The target is human ENPP4 (UniProt Q9Y6X5): LPPKLLLVSFDGFRADYLKNYEFPHLQNFIKEGVLVEHVKNVFITKTFPNHYSIVTGLYEESHGIVANSMYDAVTKKHFSDSNDKDPFWWNEAVPIWVTNQLQENRSSAAAMWPGTDVPIHDTISSYFMNYNSSVSFEERLNNITMWLNNSNPPVTFATLYWEEPDASGHKYGPEDKENMSRVLKKIDDLIGDLVQRLKMLGLWENLNVIITSDHGMTQCSQDRLINLDSCIDHSYYTLIDLSPVAAILPKINRTEVYNKLKNCSPHMNVYLKEDIPNRFYYQHNDRIQPIILVADEGWTIVLNESSQKLGDHGYDNSLPSMHPFLAAHGPAFHKGYKHSTINIVDIYPMMCHILGLKPHPNNGTFGHTKCLLVDQWCI

The starting nanobody, numbered sequentially rather than by an antibody scheme, is: EVQLVESGGGVVQPGRSLRLSCAASGFTVSSNWMGWVRQAPGKGLEWIGDIYSGGSRFYNPSLKSLVTISRDDSTNTLYLQMNSLRAEDTAIYYCATGKTYYSLAFDIWGKGTLVTVSS

The two are predicted to dock like this:
Amino acid sequence: LPPKLLLVSFDGFRADYLKNYEFPHLQNFIKEGVLVEHVKNVFITKTFPNHYSIVTGLYEESHGIVANSMYDAVTKKHFSDSNDKDPFWWNEAVPIWVTNQLQENRSSAAAMWPGTDVPIHDTISSYFMNYNSSVSFEERLNNITMWLNNSNPPVTFATLYWEEPDASGHKYGPEDKENMSRVLKKIDDLIGDLVQRLKMLGLWENLNVIITSDHGMTQCSQDRLINLDSCIDHSYYTLIDLSPVAAILPKINRTEVYNKLKNCSPHMNVYLKEDIPNRFYYQHNDRIQPIILVADEGWTIVLNESSQKLGDHGYDNSLPSMHPFLAAHGPAFHKGYKHSTINIVDIYPMMCHILGLKPHPNNGTFGHTKCLLVDQWCI
Amino acid sequence: EVQLVESGGGVVQPGRSLRLSCAASGFTVSSNWMGWVRQAPGKGLEWIGDIYSGGSRFYNPSLKSLVTISRDDSTNTLYLQMNSLRAEDTAIYYCATGKTYYSLAFDIWGKGTLVTVSS
């Protein structure tokens, strides 16, 4: 019997929510499995890039999904949350569901994970849902469990994506304890329902389950705005992405645009592409624009307007507020083990190991996650 | 202790709708998974659907388009809405729950309410 793996993401689940709020169902899941307290994600700390990094093991410059909003100057193509279906954007890497789908006598299933409703390298999971945020968690879970239980060839790798607590984190900010407590309690209830449903269907004992997230969330404020219009005229550049990492395509000499921006705010770093810090691994892709602006934590880059968000993400990936967690349970994992930190790119080679897949070249280090696994020697 | 009391049954004409209620005592309806099961005359038990503490709902595929399960935490009541009733929907309808949230079976049942669908 091939091993099976369900990968679940709750978008925007900041690692320290686990310490600051009550999660009886998630804590029971962890007690019988493993916890990684901090996952260091990739820069920029946005949804599409980090979800693709989990499933490819690659930094954003290598997998080509470098932001939630992108522009390719050669093809004149635009990418956004609402315009993400062109395989052109996704084909710079091979996600794990494609590798799994191509194995003899195996298939993949997906419920809303970013990229899973796009044919990548002419391959799409045998079972998938087209993205639609109106579809309830229960419908997503029903489809995933049906496919895991009743498919031929069997589904051995499945993904499930949920938009919370990211949506509420943006709306209320992570410091709003009353609203975030209510939101996080609902998420814990959904985790309880997931576990109980898997038990009811006889899947729980032989299914590996990873619950993780793409990034955290930090508090924003109307007192922490960087007004780009006060520094530079719109006519000098095309704006590809705005905040907290602005992507600037100069319409005039790049050095001239840089010079107008470099002293705009003490709360923003301005980088020419070749000067982006090496630790970001965010330079070697044509989709990264010639100038990027990186706001300090909690600061919002705006044009000539106020911000409606009370929380945001996308900041420097060294910030603890940007880090999610990882929890896992199943036959491949130890019971009751806690680990402090892994890199988000390390999840891919671990998943390939669990599924018996040969990983494509990637940036992950299997050794960082081997202590989570029962079949590995951990000193 | 834990008790479940169904109500809302009776005689109803084909094509009509009916809402059954299940009043719970001894626990909060949102703290356990709960469900509805029916038994037609001379037949075995047929699972209708359930609702989990988090609100997720799952239905028997053959009944999915005809039924809706809901609950009201303020009145501690589980509901079954049935639409477009047919003669074959004549049955005793039971609500049920597990002894704990982590139970793998419905262990606690109400006494049932009879629904008769006839002209």

All structures and outcomes here are a model's predictions, unverified by measurement.

The first round combines S53V in the binder's CDR2 with T100D in CDR3, and the model suggests that they leave affinity as poor as it was. Neither design docks convincingly, so there are no contacts to compare. The starting design remains the running best.

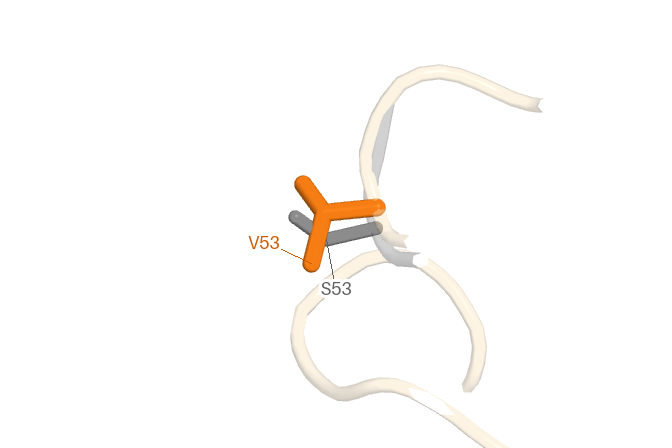
S53V (old side chain gray, new orange), with the old binder laid onto the new pose and no target residue (otherwise blue) close enough to draw. Throughout, dashed lines are the polar contacts of just the one model drawn; only those that persist from model to model count as bonds in the text.

Round two tries T100D alone, and its predicted effect on affinity is beneficial. The binder now settles on the target, yet Asp100 makes no lasting contact, so its contacts do not explain the gain. This becomes the running best.

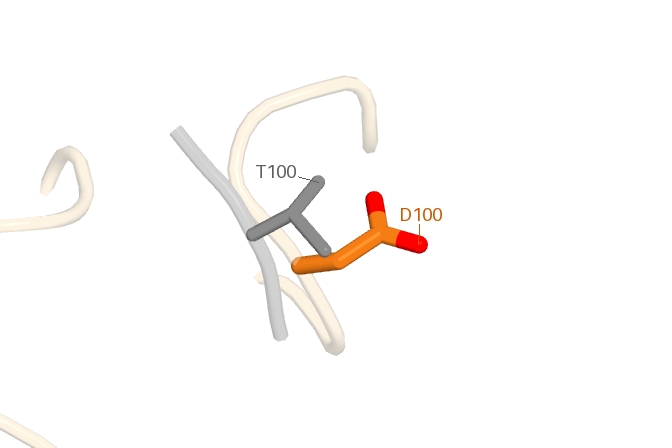
T100D, with no target residue close enough to draw.

In round three, A105Y in CDR3 is predicted to render the binder less potent at binding. Ala105 has no steady partner, and with tyrosine the pose becomes uncertain, perhaps because the large ring disturbs the loop. Alanine stays.

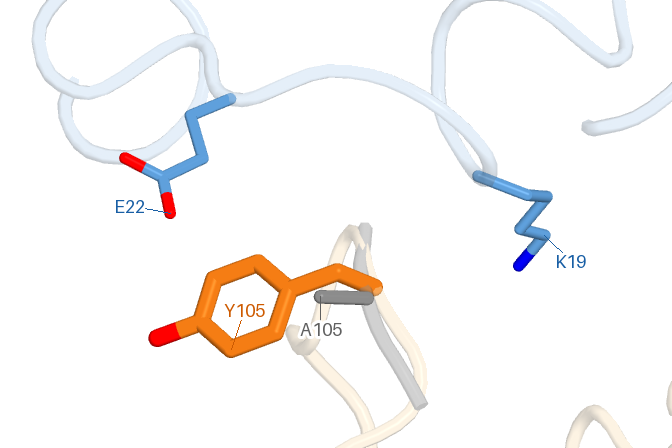
A105Y near target Lys19 and Glu22, with the old binder overlaid on the new pose.

Round four joins G35S in CDR1 to T97R and L104I in CDR3, and our model estimates that they diminish binding. Of the original residues, only Leu104 steadily touches the target, resting against Lys199 and Met200. The variant has no reliable placement and is dropped, with no single substitution identifiable as the cause.

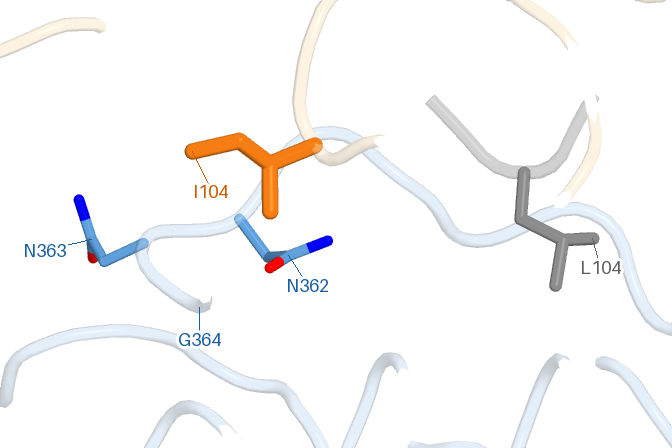
L104I near target Asn362, Asn363 and Gly364, with the old binder overlaid on the new pose.

For round five, the model suggests that S103P in CDR3 probably leaves affinity lower than before. Ser103 only grazes target Met200, so the loss of a dependable pose may reflect proline's constraint on the backbone. Serine is kept.

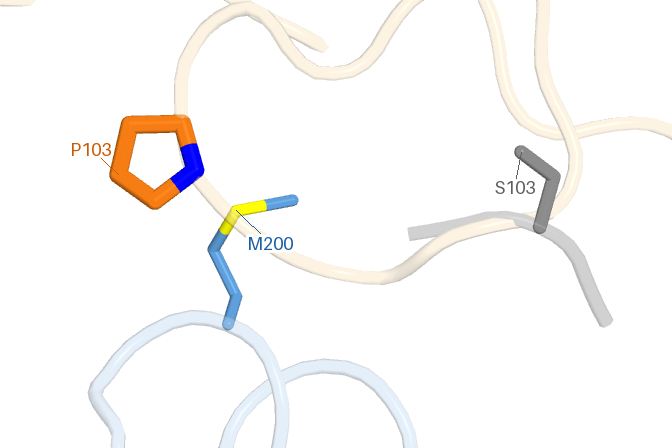
S103P near target Met200, with the old binder overlaid on the new pose.

Round six brings S53Y, T97K and D100Y, whose expected effect on affinity is detrimental. Beforehand, Ser53 brushes target His25 and Asp193, while the other positions make no steady contact. Afterwards the docking is uncertain. Removing the helpful Asp100 is a plausible but unproven cause, and the running best stands.

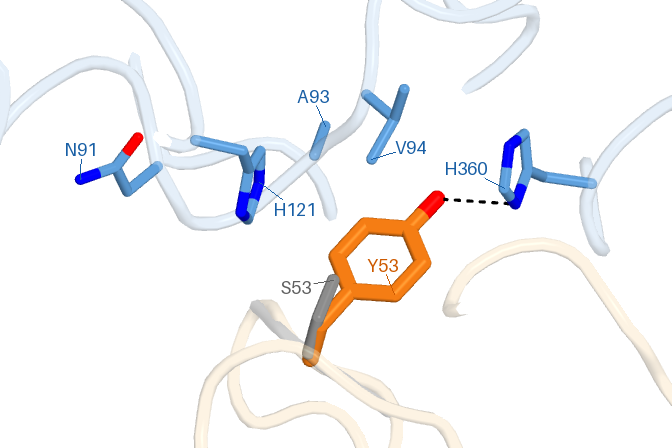
S53Y near target Asn91, Ala93, Val94, His121 and His360, with the old binder overlaid on the new pose.

In round seven, S53Y, K99E, Y102E and L104I are predicted to render the binder far more potent at binding. Where serine barely reaches, Tyr53 lies against target His25, Asp189, Gly192 and Gln196 and forms a backbone hydrogen bond with Asp193. Its broad ring seems suited to covering this helical surface, where glycine leaves room.

In CDR3, Glu102 replaces an unengaged tyrosine and forms a salt bridge with target Lys199. Ile104 keeps leucine's packing against Lys199 and Met200, position 99 remains without a partner, and binder Tyr101 loses hydrogen bonds to His25 and Gln196. The new ring and charge pair are likely contributors, though neither is isolated, and round six shows that Tyr53 does not guarantee a gain. All four substitutions enter the running best.

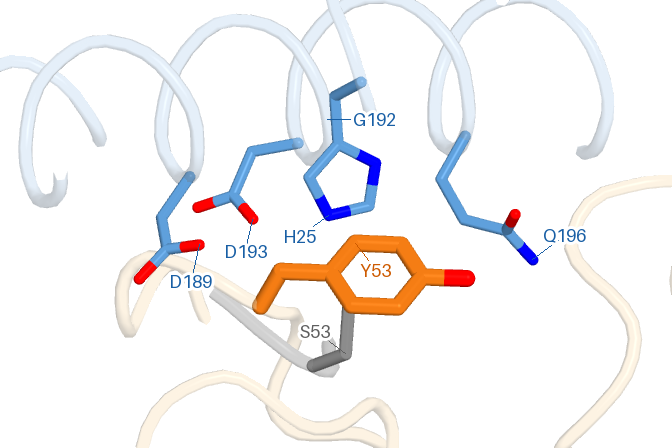
S53Y with target His25, Asp189, Gly192, Asp193 and Gln196.

Round eight pairs T97K with the reversion E99K, and our model estimates that they do not appreciably change binding. Neither position engages the target before or after, which may be why the added positive charge is tolerated. The pair is not adopted.

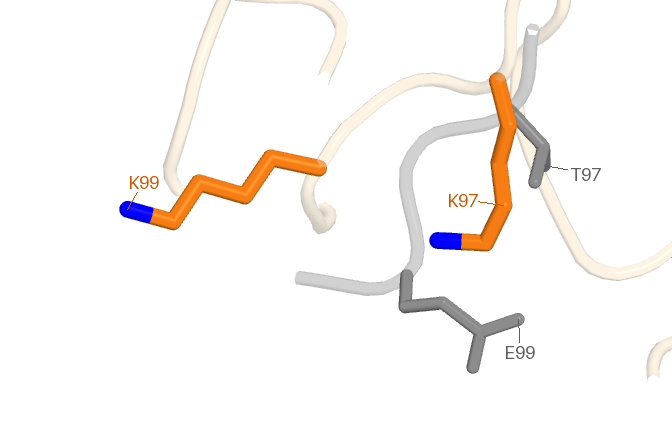
T97K and E99K, with no target residue close enough to draw.

In round nine, the model suggests that G35S with T97K leaves affinity about where it was. Again, old and new residues alike lack steady target contacts, and the running best is unchanged.

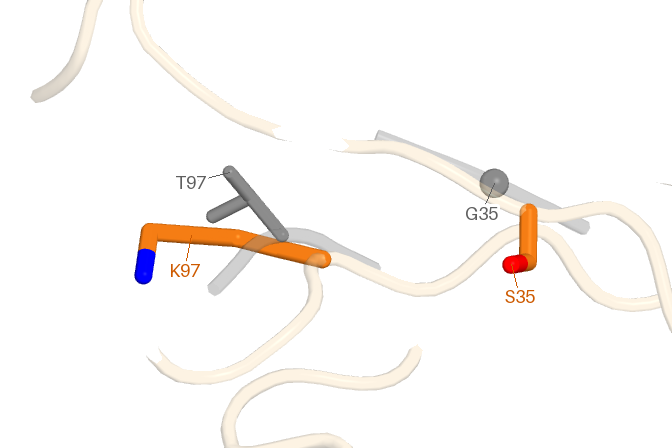
G35S and T97K, with no target residue within drawing range.

Round ten alters CDR2 with G54D, R57Y and F58D, and the computed effect on affinity is strongly detrimental. In the running best, Gly54 makes backbone hydrogen bonds with target Lys186 and Asp193. Arg57 holds target Glu138 by a salt bridge and a backbone hydrogen bond, and Phe58 nestles against Leu141, Asn142 and Arg197. The variant has no credible pose and is discarded. Losing a charge pair and an aromatic ring while adding acids near an acidic surface could all contribute.

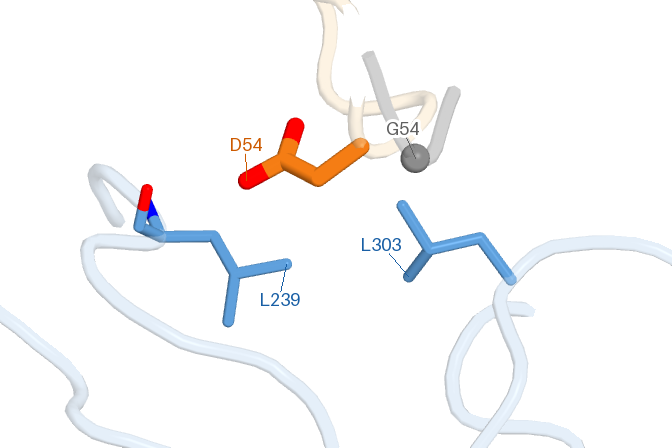
G54D near target Leu239 and Leu303, with the old binder overlaid on the new pose.

In round eleven, S31H, S56Q and Y101Q, one in each CDR, are expected to render the binder far less potent at binding. Ser31 hydrogen-bonds to target Lys185 and Asp189, Ser56 fits against Glu138 and Asp193 while hydrogen-bonding to the latter, and Tyr101 leans on His25. With the substitutions, the model cannot place the binder reliably. Larger side chains may not fit where the serines do, though the lost ring could also matter. None is kept.

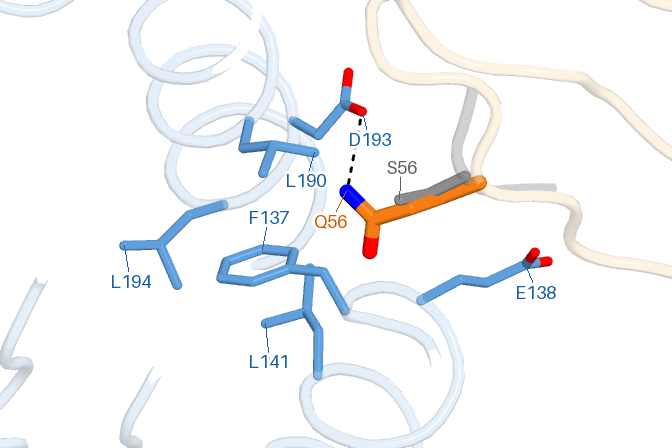
S56Q with target Phe137, Glu138, Leu141, Leu190, Asp193 and Leu194.

Round twelve combines G35S, D50V, T97K and E99K, and our model estimates that they boost binding. Asp50, at the base of CDR2, skims target Met200, whereas none of the new residues makes steady contact. Binder Tyr53 also loses its packing against Gln196, as does Tyr101 against His25, so these contacts do not explain the gain. The other substitutions appear neutral in rounds eight and nine, which points tentatively to D50V, perhaps through removal of a charge beside the nonpolar methionine. All four pass into the running best.

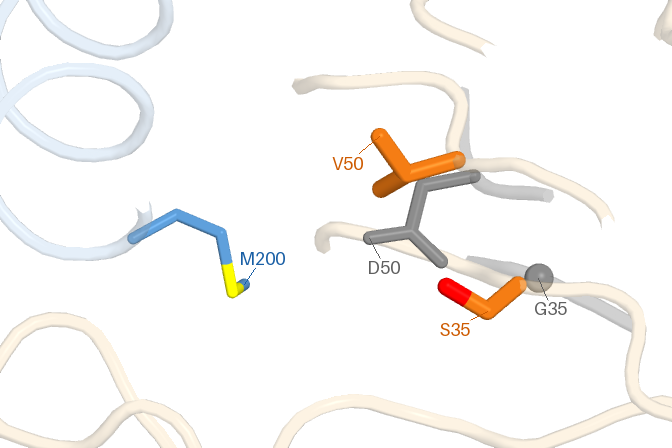
D50V and G35S with target Met200.

For round thirteen, the model suggests that V50D with S103Y leaves affinity lower than before. Ser103 now only brushes target Gln196, while Tyr103 presses against Lys199, Trp204 and Glu205 and hydrogen-bonds to that glutamate. However, Asp50 returns beside Met200, and binder Tyr101 loses a backbone hydrogen bond with Lys199. These changes may outweigh the added contacts, and the pair is rejected.

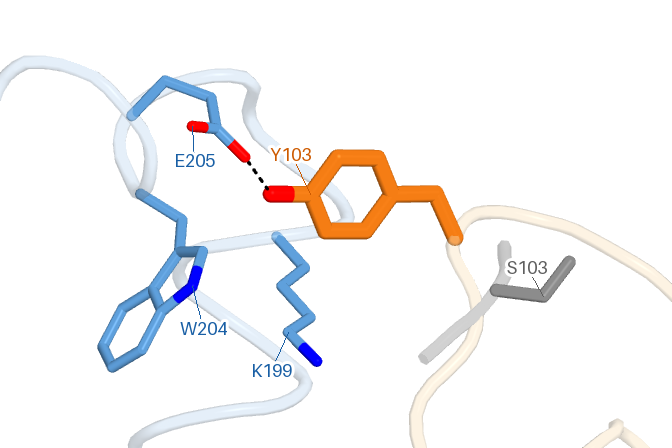
S103Y with target Lys199, Trp204 and Glu205.

Round fourteen couples V50D with S103D, and the predicted effect on affinity is severely detrimental. Val50 and Ser103 make little direct contact, yet replacing them leaves no trustworthy pose. As the previous round shares V50D, the steeper fall suggests that aspartate suits position 103 less than tyrosine does, possibly through repulsion by target Glu205. The running best stands.

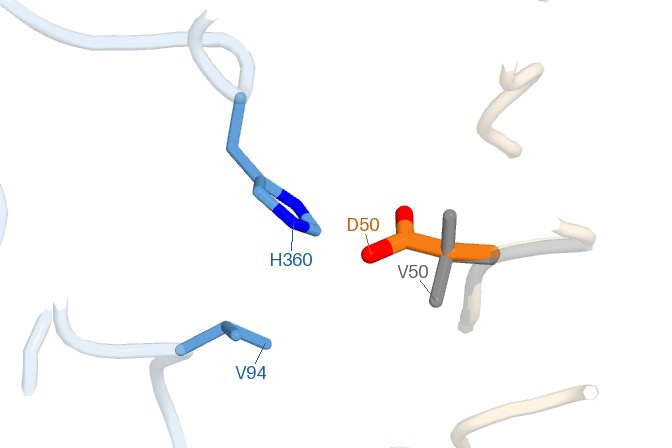
V50D near target Val94 and His360, with the old binder overlaid on the new pose.

The best design overall comes from round twelve and carries G35S, D50V, S53Y, T97K, T100D, Y102E and L104I. It is predicted to bind far better than the start, with moderate confidence in the interface.

Its sequence is: EVQLVESGGGVVQPGRSLRLSCAASGFTVSSNWMSWVRQAPGKGLEWIGVIYYGGSRFYNPSLKSLVTISRDDSTNTLYLQMNSLRAEDTAIYYCAKGKDYESIAFDIWGKGTLVTVSS

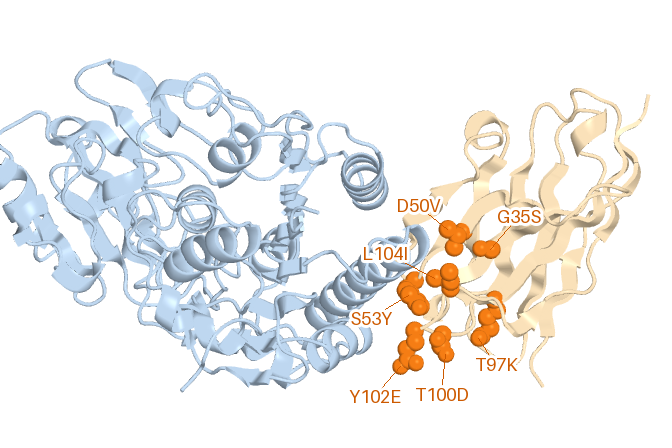
The final complex, with the target pale blue, the binder pale orange and side chains that differ from the start as orange spheres.

The predictions favor a binder that grips the target's helices mainly through CDR2. Binder residues 53 to 56 form backbone hydrogen bonds with target Asp193, with small side chains at 54 to 56, while Arg57 pairs with target Glu138. Aromatic binder residues surround this polar core: Trp33 against Gln196 and Met200, Tyr52 against Asp193, Gln196 and Arg197, Tyr53 against His25, Asp189 and Gly192, and Phe58 against Leu141, Asn142 and Arg197. From CDR3, Tyr101 meets target Asn28 and Lys199, and an aliphatic residue at 104 covers Met200.

Beyond these contacts, the predictions favor Asp100 and, less certainly, Val50 and Glu102 in the binder. They disfavor tyrosine at 105 and probably proline at 103. On the evidence of combined substitutions, they also argue against acids at 50, 54, 58 and 103, enlarging the serines at 31 and 56, and giving up Arg57 or Tyr101.